Scientist: The target is a thioredoxin family protein from a Flavobacteriaceae bacterium: MARFGDLIDIEVPVLLEFYIEQDEISNTMYPVLKDVANALGKKAKVIKIDLEKNNKLAEALRIKGAPTLMIYKRGEMKWRQSGDEDANSLIDRLKDFCEN

The starting design is a 90-residue minibinder: MILVKELEIKRSKQIDGMVFLLENLTDPEYRYGSENSLRLKIPNSDVIVQVPFGEKSNIVKILSPTPITKEDREKVERLVDKFEEEVLAR

Predicted starting complex, target first:
Amino acid sequence: MARFGDLIDIEVPVLLEFYIEQDEISNTMYPVLKDVANALGKKAKVIKIDLEKNNKLAEALRIKGAPTLMIYKRGEMKWRQSGDEDANSLIDRLKDFCEN
Amino acid sequence: MILVKELEIKRSKQIDGMVFLLENLTDPEYRYGSENSLRLKIPNSDVIVQVPFGEKSNIVKILSPTPITKEDREKVERLVDKFEEEVLAR
């Protein structure tokens, strides 16, 4: 996997989902994130990160559980939330960062 | 605490720097000086590495509670060289 800094330091907003592979709530996010990616196309990037394979990253970001959602743009965190979210809410939130 | 060294890190690389330090400072107990920083001990030493959380600072500080010994200075130099190579130079 590319370094975390390289993933987040891009010109479009980046939606990150930190997940645990066999966690049922994390699994419900798969279709949600597909809908987000389809709706925004190249205006945003959606990335999934396995917490169990990235425990030092999880510690550095102070992640307590899965799923955890974050939005970054140009290397800066713009928003984070513990727990799941619906596609329309995520699309609306990402659109706020697509123009700036 | 006595300042031994400062390292400036690009804001987008701060998490990478923290991951590097967590991987390389084995069996550390870290302490918050505040919600804005993390402190990691260098193994077999009282020297610590202080890493900023958040957006207020991009400076990693290496601190010693007493004047640094030759042995601890060598440990610091090795850590800094590796940090510069693996985090800052990429």

How does it sit?

Colleague: Every structure and outcome here is computed, not measured. The binder's first helix lays I15, M18, V19 and L22 across target F4, K56, L57, E59, A60 and L61. Binder D16 hydrogen-bonds to the backbone of target F4 and G5, while binder K10 and S12 meet target D9. This design is our reference until a mutant beats it.

Scientist: What about E55S in a binder loop, where the glutamate has no lasting contact with the target?

Colleague: It is expected to make little difference. Serine makes no contact either, so the interface probably doesn't register the swap.

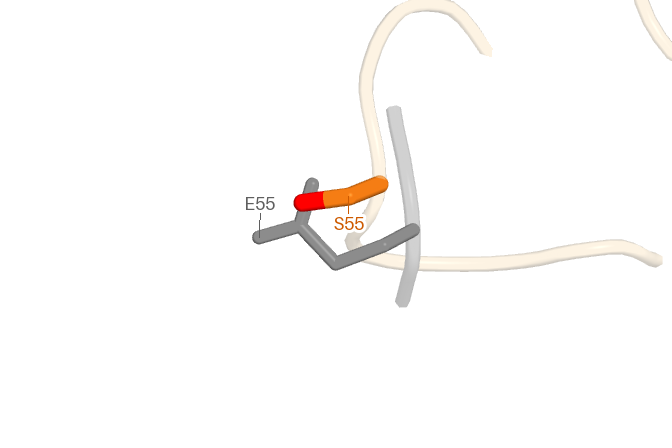
Binder edit E55S, with the old side chain gray and the new one orange; target residues, blue in these close-ups, are too distant to appear. In every panel, a dashed line is a polar contact in that particular model; the discussion ignores those that don't recur across predictions.

Scientist: And S12D/L22I/Y30E? In the first helix, S12 hydrogen-bonds to target D9 and L22 rests on target E59 and A60. Y30, on the second strand, has no steady partner.

Colleague: That is expected to hurt badly. D12 puts a negative charge beside target D9, which also loses its salt bridge to binder K10, and binder I15 leaves target A60. I22 keeps leucine's partners and adds target K56, while E30 stays free. Repulsion is plausible, but the isoleucine's shape could also matter.

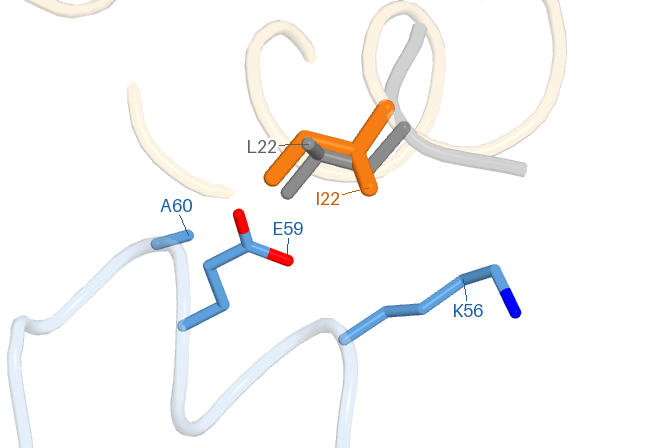
Binder edit L22I with target K56, E59 and A60.

Scientist: Take D16S. Besides bonding to the backbone of target F4 and G5, the aspartate leans against target R3.

Colleague: The edit is expected to hurt. Serine keeps only the bond to G5. A carboxylate can accept hydrogen bonds from neighboring backbone amides at the start of a helix, and a short, neutral hydroxyl probably does that less well.

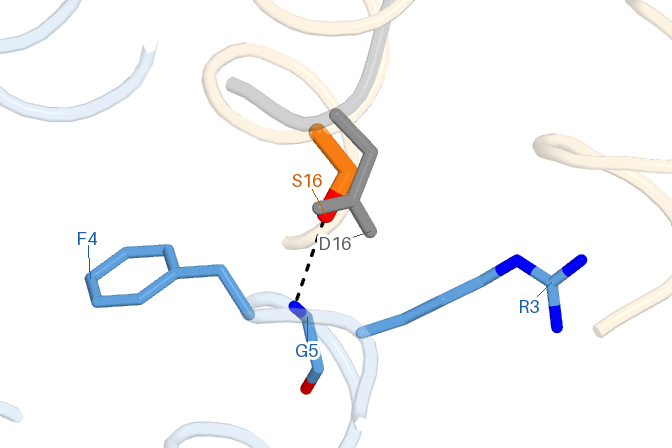
Binder edit D16S with target R3, F4 and G5.

Scientist: How does S12H/I15V/Y32W fare? S12 bonds to target D9, I15 lies against target F4, A60 and L61, and Y32 is in a loop without a partner.

Colleague: Predicted binding is about level. H12 touches target D9 and G75 without the hydrogen bond, V15 keeps target F4 and L61, and W32 stays free. Binder K10 loses its salt bridge too, so the polar links to D9 look dispensable, unless gains mask their loss.

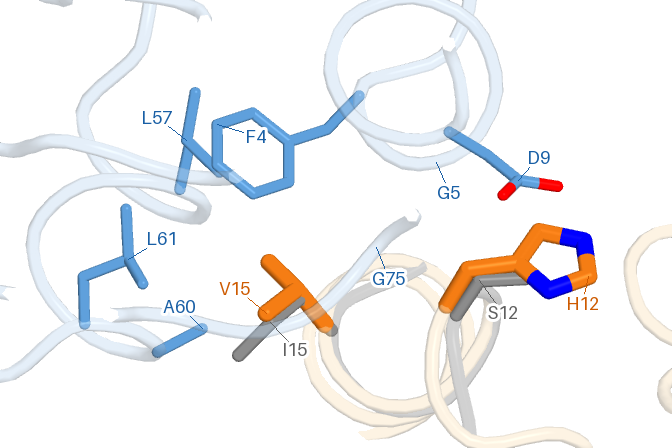
Binder edits S12H and I15V with target residues including F4, D9, L61 and G75.

Scientist: E86D is in the binder's second helix, where the glutamate has a backbone hydrogen bond with target R3.

Colleague: No real change is expected. The bond survives, and since it involves backbone, side-chain length probably matters little.

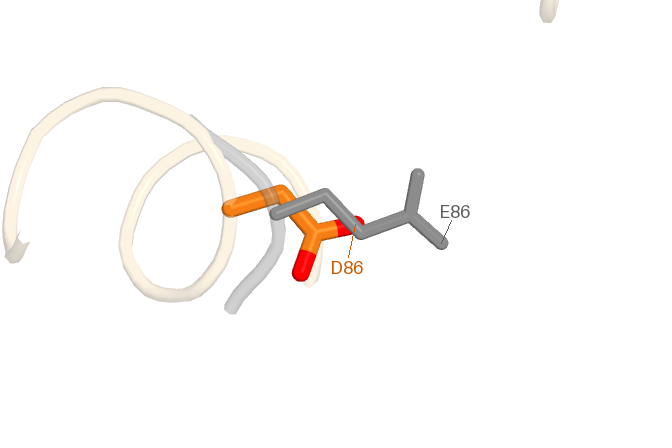
Binder edit E86D, with no target residue near enough to draw.

Scientist: What if we make Y30K, replacing that unpartnered tyrosine?

Colleague: It is expected to be neutral. Lysine finds no steady partner either. Elsewhere, binder R90 forms a salt bridge with target D6, without evident benefit.

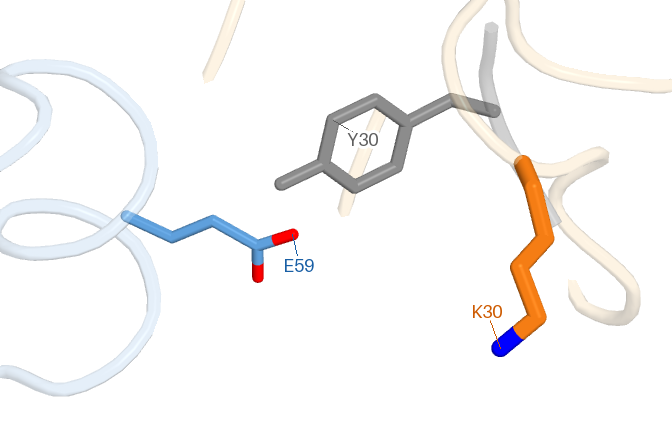
Binder edit Y30K with target E59.

Scientist: Consider R11I/G17A/Y30W. R11 and G17 are in the first helix, and none of the three holds a contact with the target.

Colleague: This is expected to help, and it becomes the reference. I11 touches target E76, and W30 spreads over target E59, A60 and R62. Its broad ring may cover surface that tyrosine misses. A17 makes no contact, though alanine generally steadies a helix better than glycine. We can't credit any one edit.

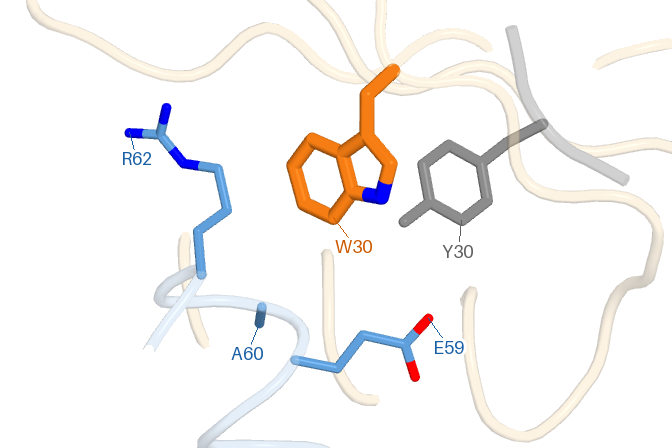
Binder edit Y30W with target E59, A60 and R62, the old binder overlaid on the new pose.

Scientist: From there, I11N/D16H/W30Q? I11 and W30 have the contacts you just described, and D16 sits at target R3, F4 and G5.

Colleague: It is expected to hurt greatly. The mutant has no reliable placement on the target, so there are no new contacts to read. Removing two nonpolar side chains and the backbone-binding carboxylate could each contribute.

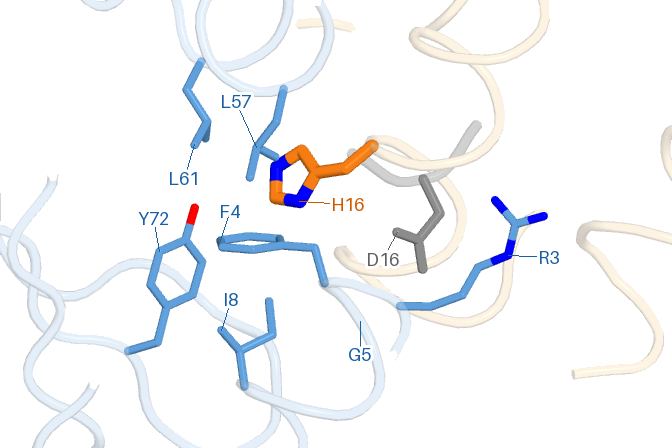
Binder edit D16H, overlaid on the earlier pose, with target residues including R3, F4 and G5.

Scientist: What does L40G do? That leucine is on the binder's third strand and doesn't engage the target.

Colleague: The edit is expected to help, so we carry it into the reference. Glycine makes no contact either. Binder E55 is no longer close to the like-charged target E76, which might ease repulsion, but the contacts don't really explain the gain.

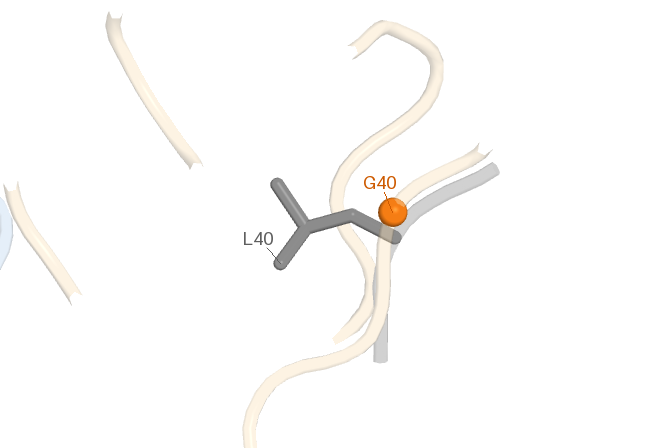
Binder edit L40G, with no target residue close enough to show.

Scientist: And D16L? In this reference the aspartate still bonds to the backbone of target F4 and G5.

Colleague: This single edit is expected to hurt severely, leaving no trustworthy pose. Leucine's side chain cannot accept hydrogen bonds, so the likely cost is the anchor to that backbone.

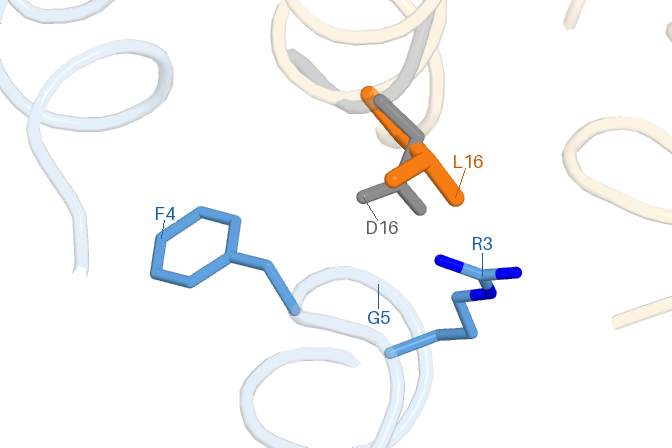
Binder edit D16L with target R3, F4 and G5.

Scientist: Take I11V/L22K/E23D, all in the first helix. I11 now just grazes target G75 and E76, L22 covers target E59 and A60, and E23 rests on target K56.

Colleague: We expect it to hurt a great deal, and the binder's position becomes uncertain. The other two edits are conservative, so I suspect the charged lysine over target A60, though it isn't isolated.

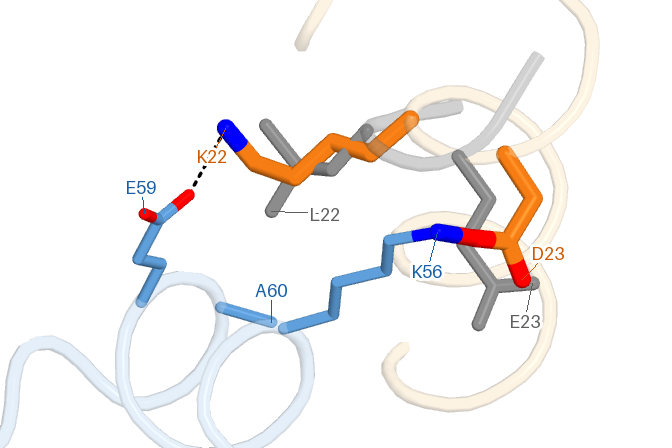
Binder edits L22K and E23D with target K56, E59 and A60.

Scientist: What about I11W/S12M/D16M? I11 brushes target G75 and E76, S12 meets target D9 and G75, and D16 holds the target backbone.

Colleague: It is expected to hurt heavily, with no dependable pose. Like leucine, methionine can't replace the carboxylate at 16. That might be enough, though extra bulk at 11 and 12 could contribute.

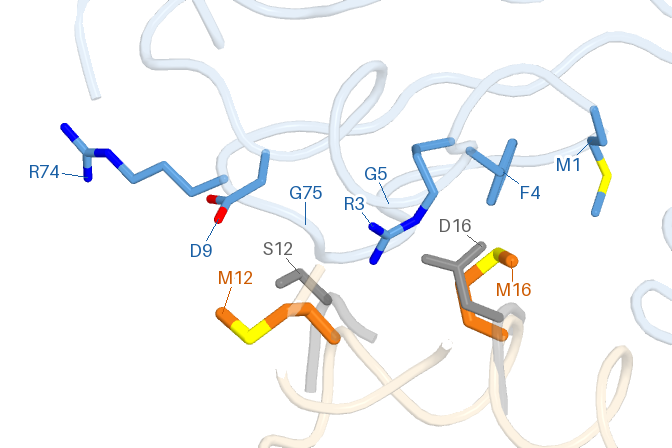
Binder edits S12M and D16M with target residues including F4, G5, D9 and G75.

Scientist: How about L22R/R73E/E86K? L22 lies on target E59 and A60. In the second helix, R73 has no partner and E86 has its backbone bond with target R3.

Colleague: These are expected to hurt sharply, and no convincing complex emerges. Arginine may suit the nonpolar spot at 22 poorly, even with target E59 nearby, but two charge reversals cloud the cause.

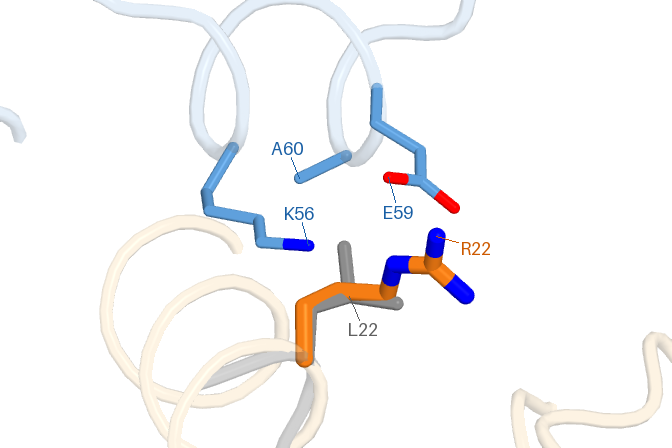
Binder edit L22R, overlaid on the earlier pose, with target K56, E59 and A60.

Scientist: Suppose we make only L22V, at that same spot over target E59 and A60?

Colleague: That is expected to hurt a lot. Valine touches target K56 and E59 but loses A60, and a new contact between binder Y32 and target R62 doesn't compensate. Being nonpolar seems insufficient: valine is shorter, and its branching near the backbone suits helices less well.

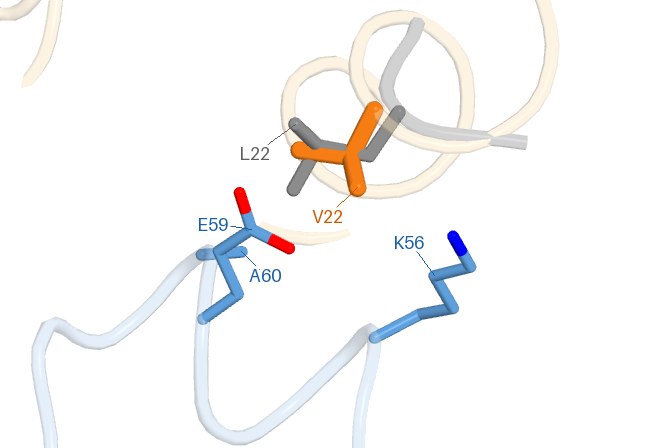
Binder edit L22V with target K56, E59 and A60.

Scientist: And L22H, putting a ring where leucine meets those two residues?

Colleague: Histidine is expected to hurt badly. It touches target K56 and even hydrogen-bonds to target E59, yet it too loses A60. A polar bond apparently can't replace leucine's fit.

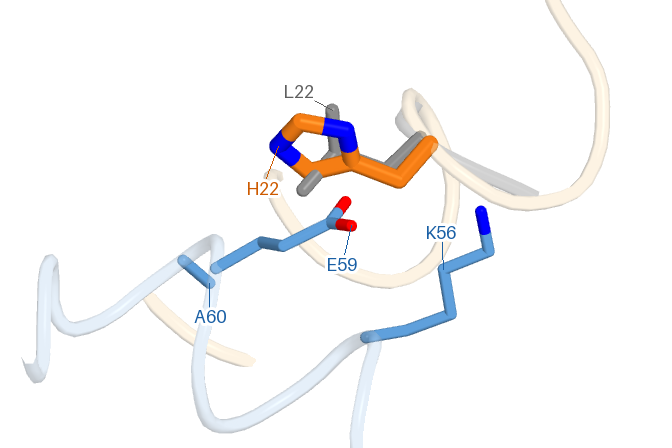
Binder edit L22H with target K56, E59 and A60.

Scientist: What of V4I/S12P/Q50K? V4 and Q50 are on strands and have no target partners. S12 bonds to target D9 and touches target G75.

Colleague: The predicted effect is negligible, so the reference stays. I4 and K50 remain free, and P12 touches D9 and G75 without the hydrogen bond. Proline is often tolerated near a helix's start, and that bond again looks optional.

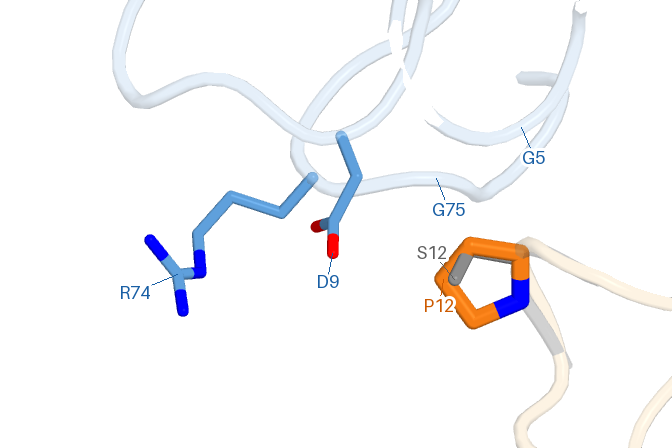
Binder edit S12P with target G5, D9, R74 and G75.

Scientist: Does L22Y change things, with a larger side chain in leucine's place on target E59 and A60?

Colleague: It is expected to hurt greatly. Tyrosine contacts target K56 and E59 but misses A60, and binder S12 comes off target G75. With smaller and larger replacements both faring poorly, leucine's particular shape probably matters. Isoleucine does keep A60, but its companion edits obscure its effect.

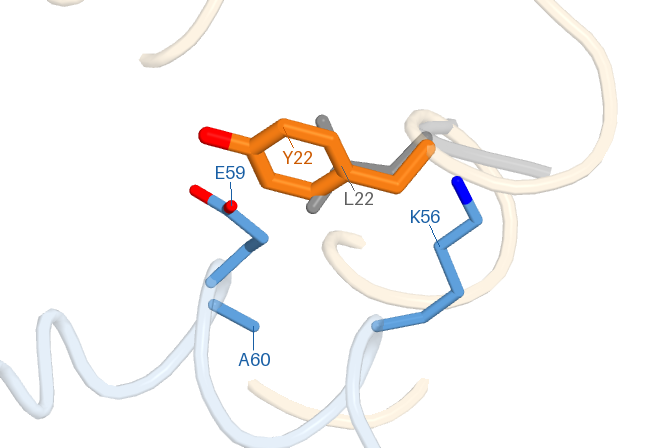
Binder edit L22Y with target K56, E59 and A60.

Scientist: Consider D16E/L22E/E86S. D16 bonds to target F4 and G5, L22 covers target E59 and A60, and E86 has its backbone link with target R3.

Colleague: The combination is expected to hurt severely, and its pose is unresolved. E22 could repel target E59, and E16 may be too long for the backbone bonds. We can't separate their effects.

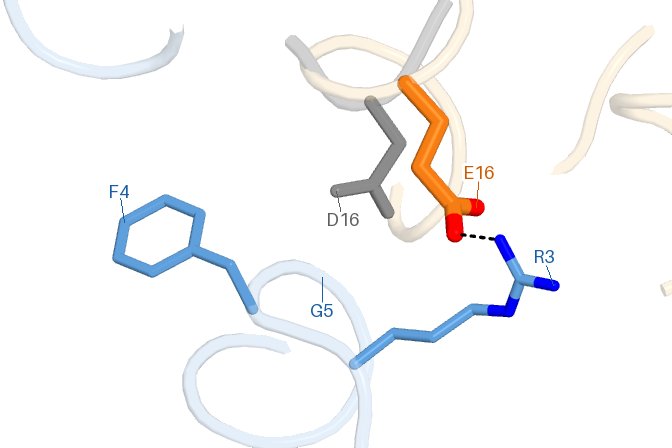
Binder edit D16E with target R3, F4 and G5.

Scientist: And R90F at the binder's tail, where arginine forms a salt bridge with target D6?

Colleague: Expect little change. Phenylalanine gives up the bridge and only skims target R3, suggesting that this charge pair at the chain's end contributes little.

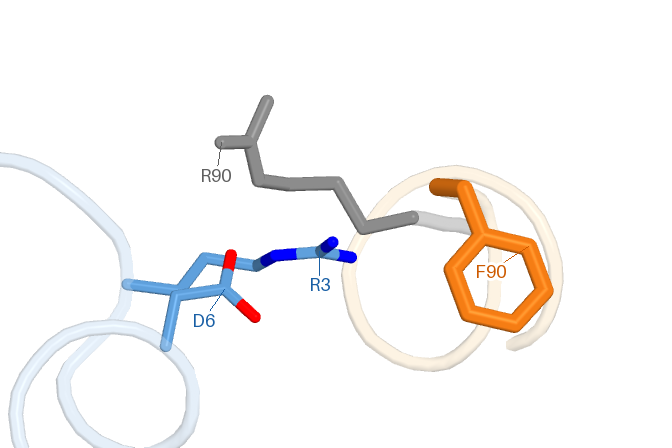
Binder edit R90F with target R3 and D6.

Scientist: Which design comes out best overall?

Colleague: The one carrying R11I/G17A/Y30W/L40G, with a confidently modelled interface and predicted binding far better than the start's: MILVKELEIKISKQIDAMVFLLENLTDPEWRYGSENSLRGKIPNSDVIVQVPFGEKSNIVKILSPTPITKEDREKVERLVDKFEEEVLAR

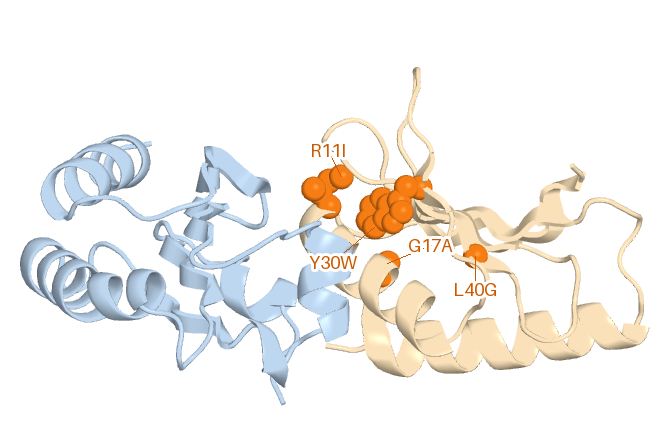
The final complex, with the target pale blue, the binder pale orange and side chains that differ from the start as orange spheres.

Scientist: So what does this target want from a binder?

Colleague: The predictions most clearly favor two binder residues: aspartate at 16, bonding to the backbone of target F4 and G5, and leucine at 22, covering target E59 and A60. Around them, nonpolar I15, M18 and V19 meet target F4, K56, L57, A60 and L61, though none is tested alone. They also favor W30 over target A60 and R62, as a package with I11 and A17, and G40 for unclear reasons. Binder positions 12, 86 and 90 seem more forgiving. The predictions argue against removing the carboxylate at 16 or reshaping 22 and, less certainly, against putting a charge at 22 or an acid beside target D9.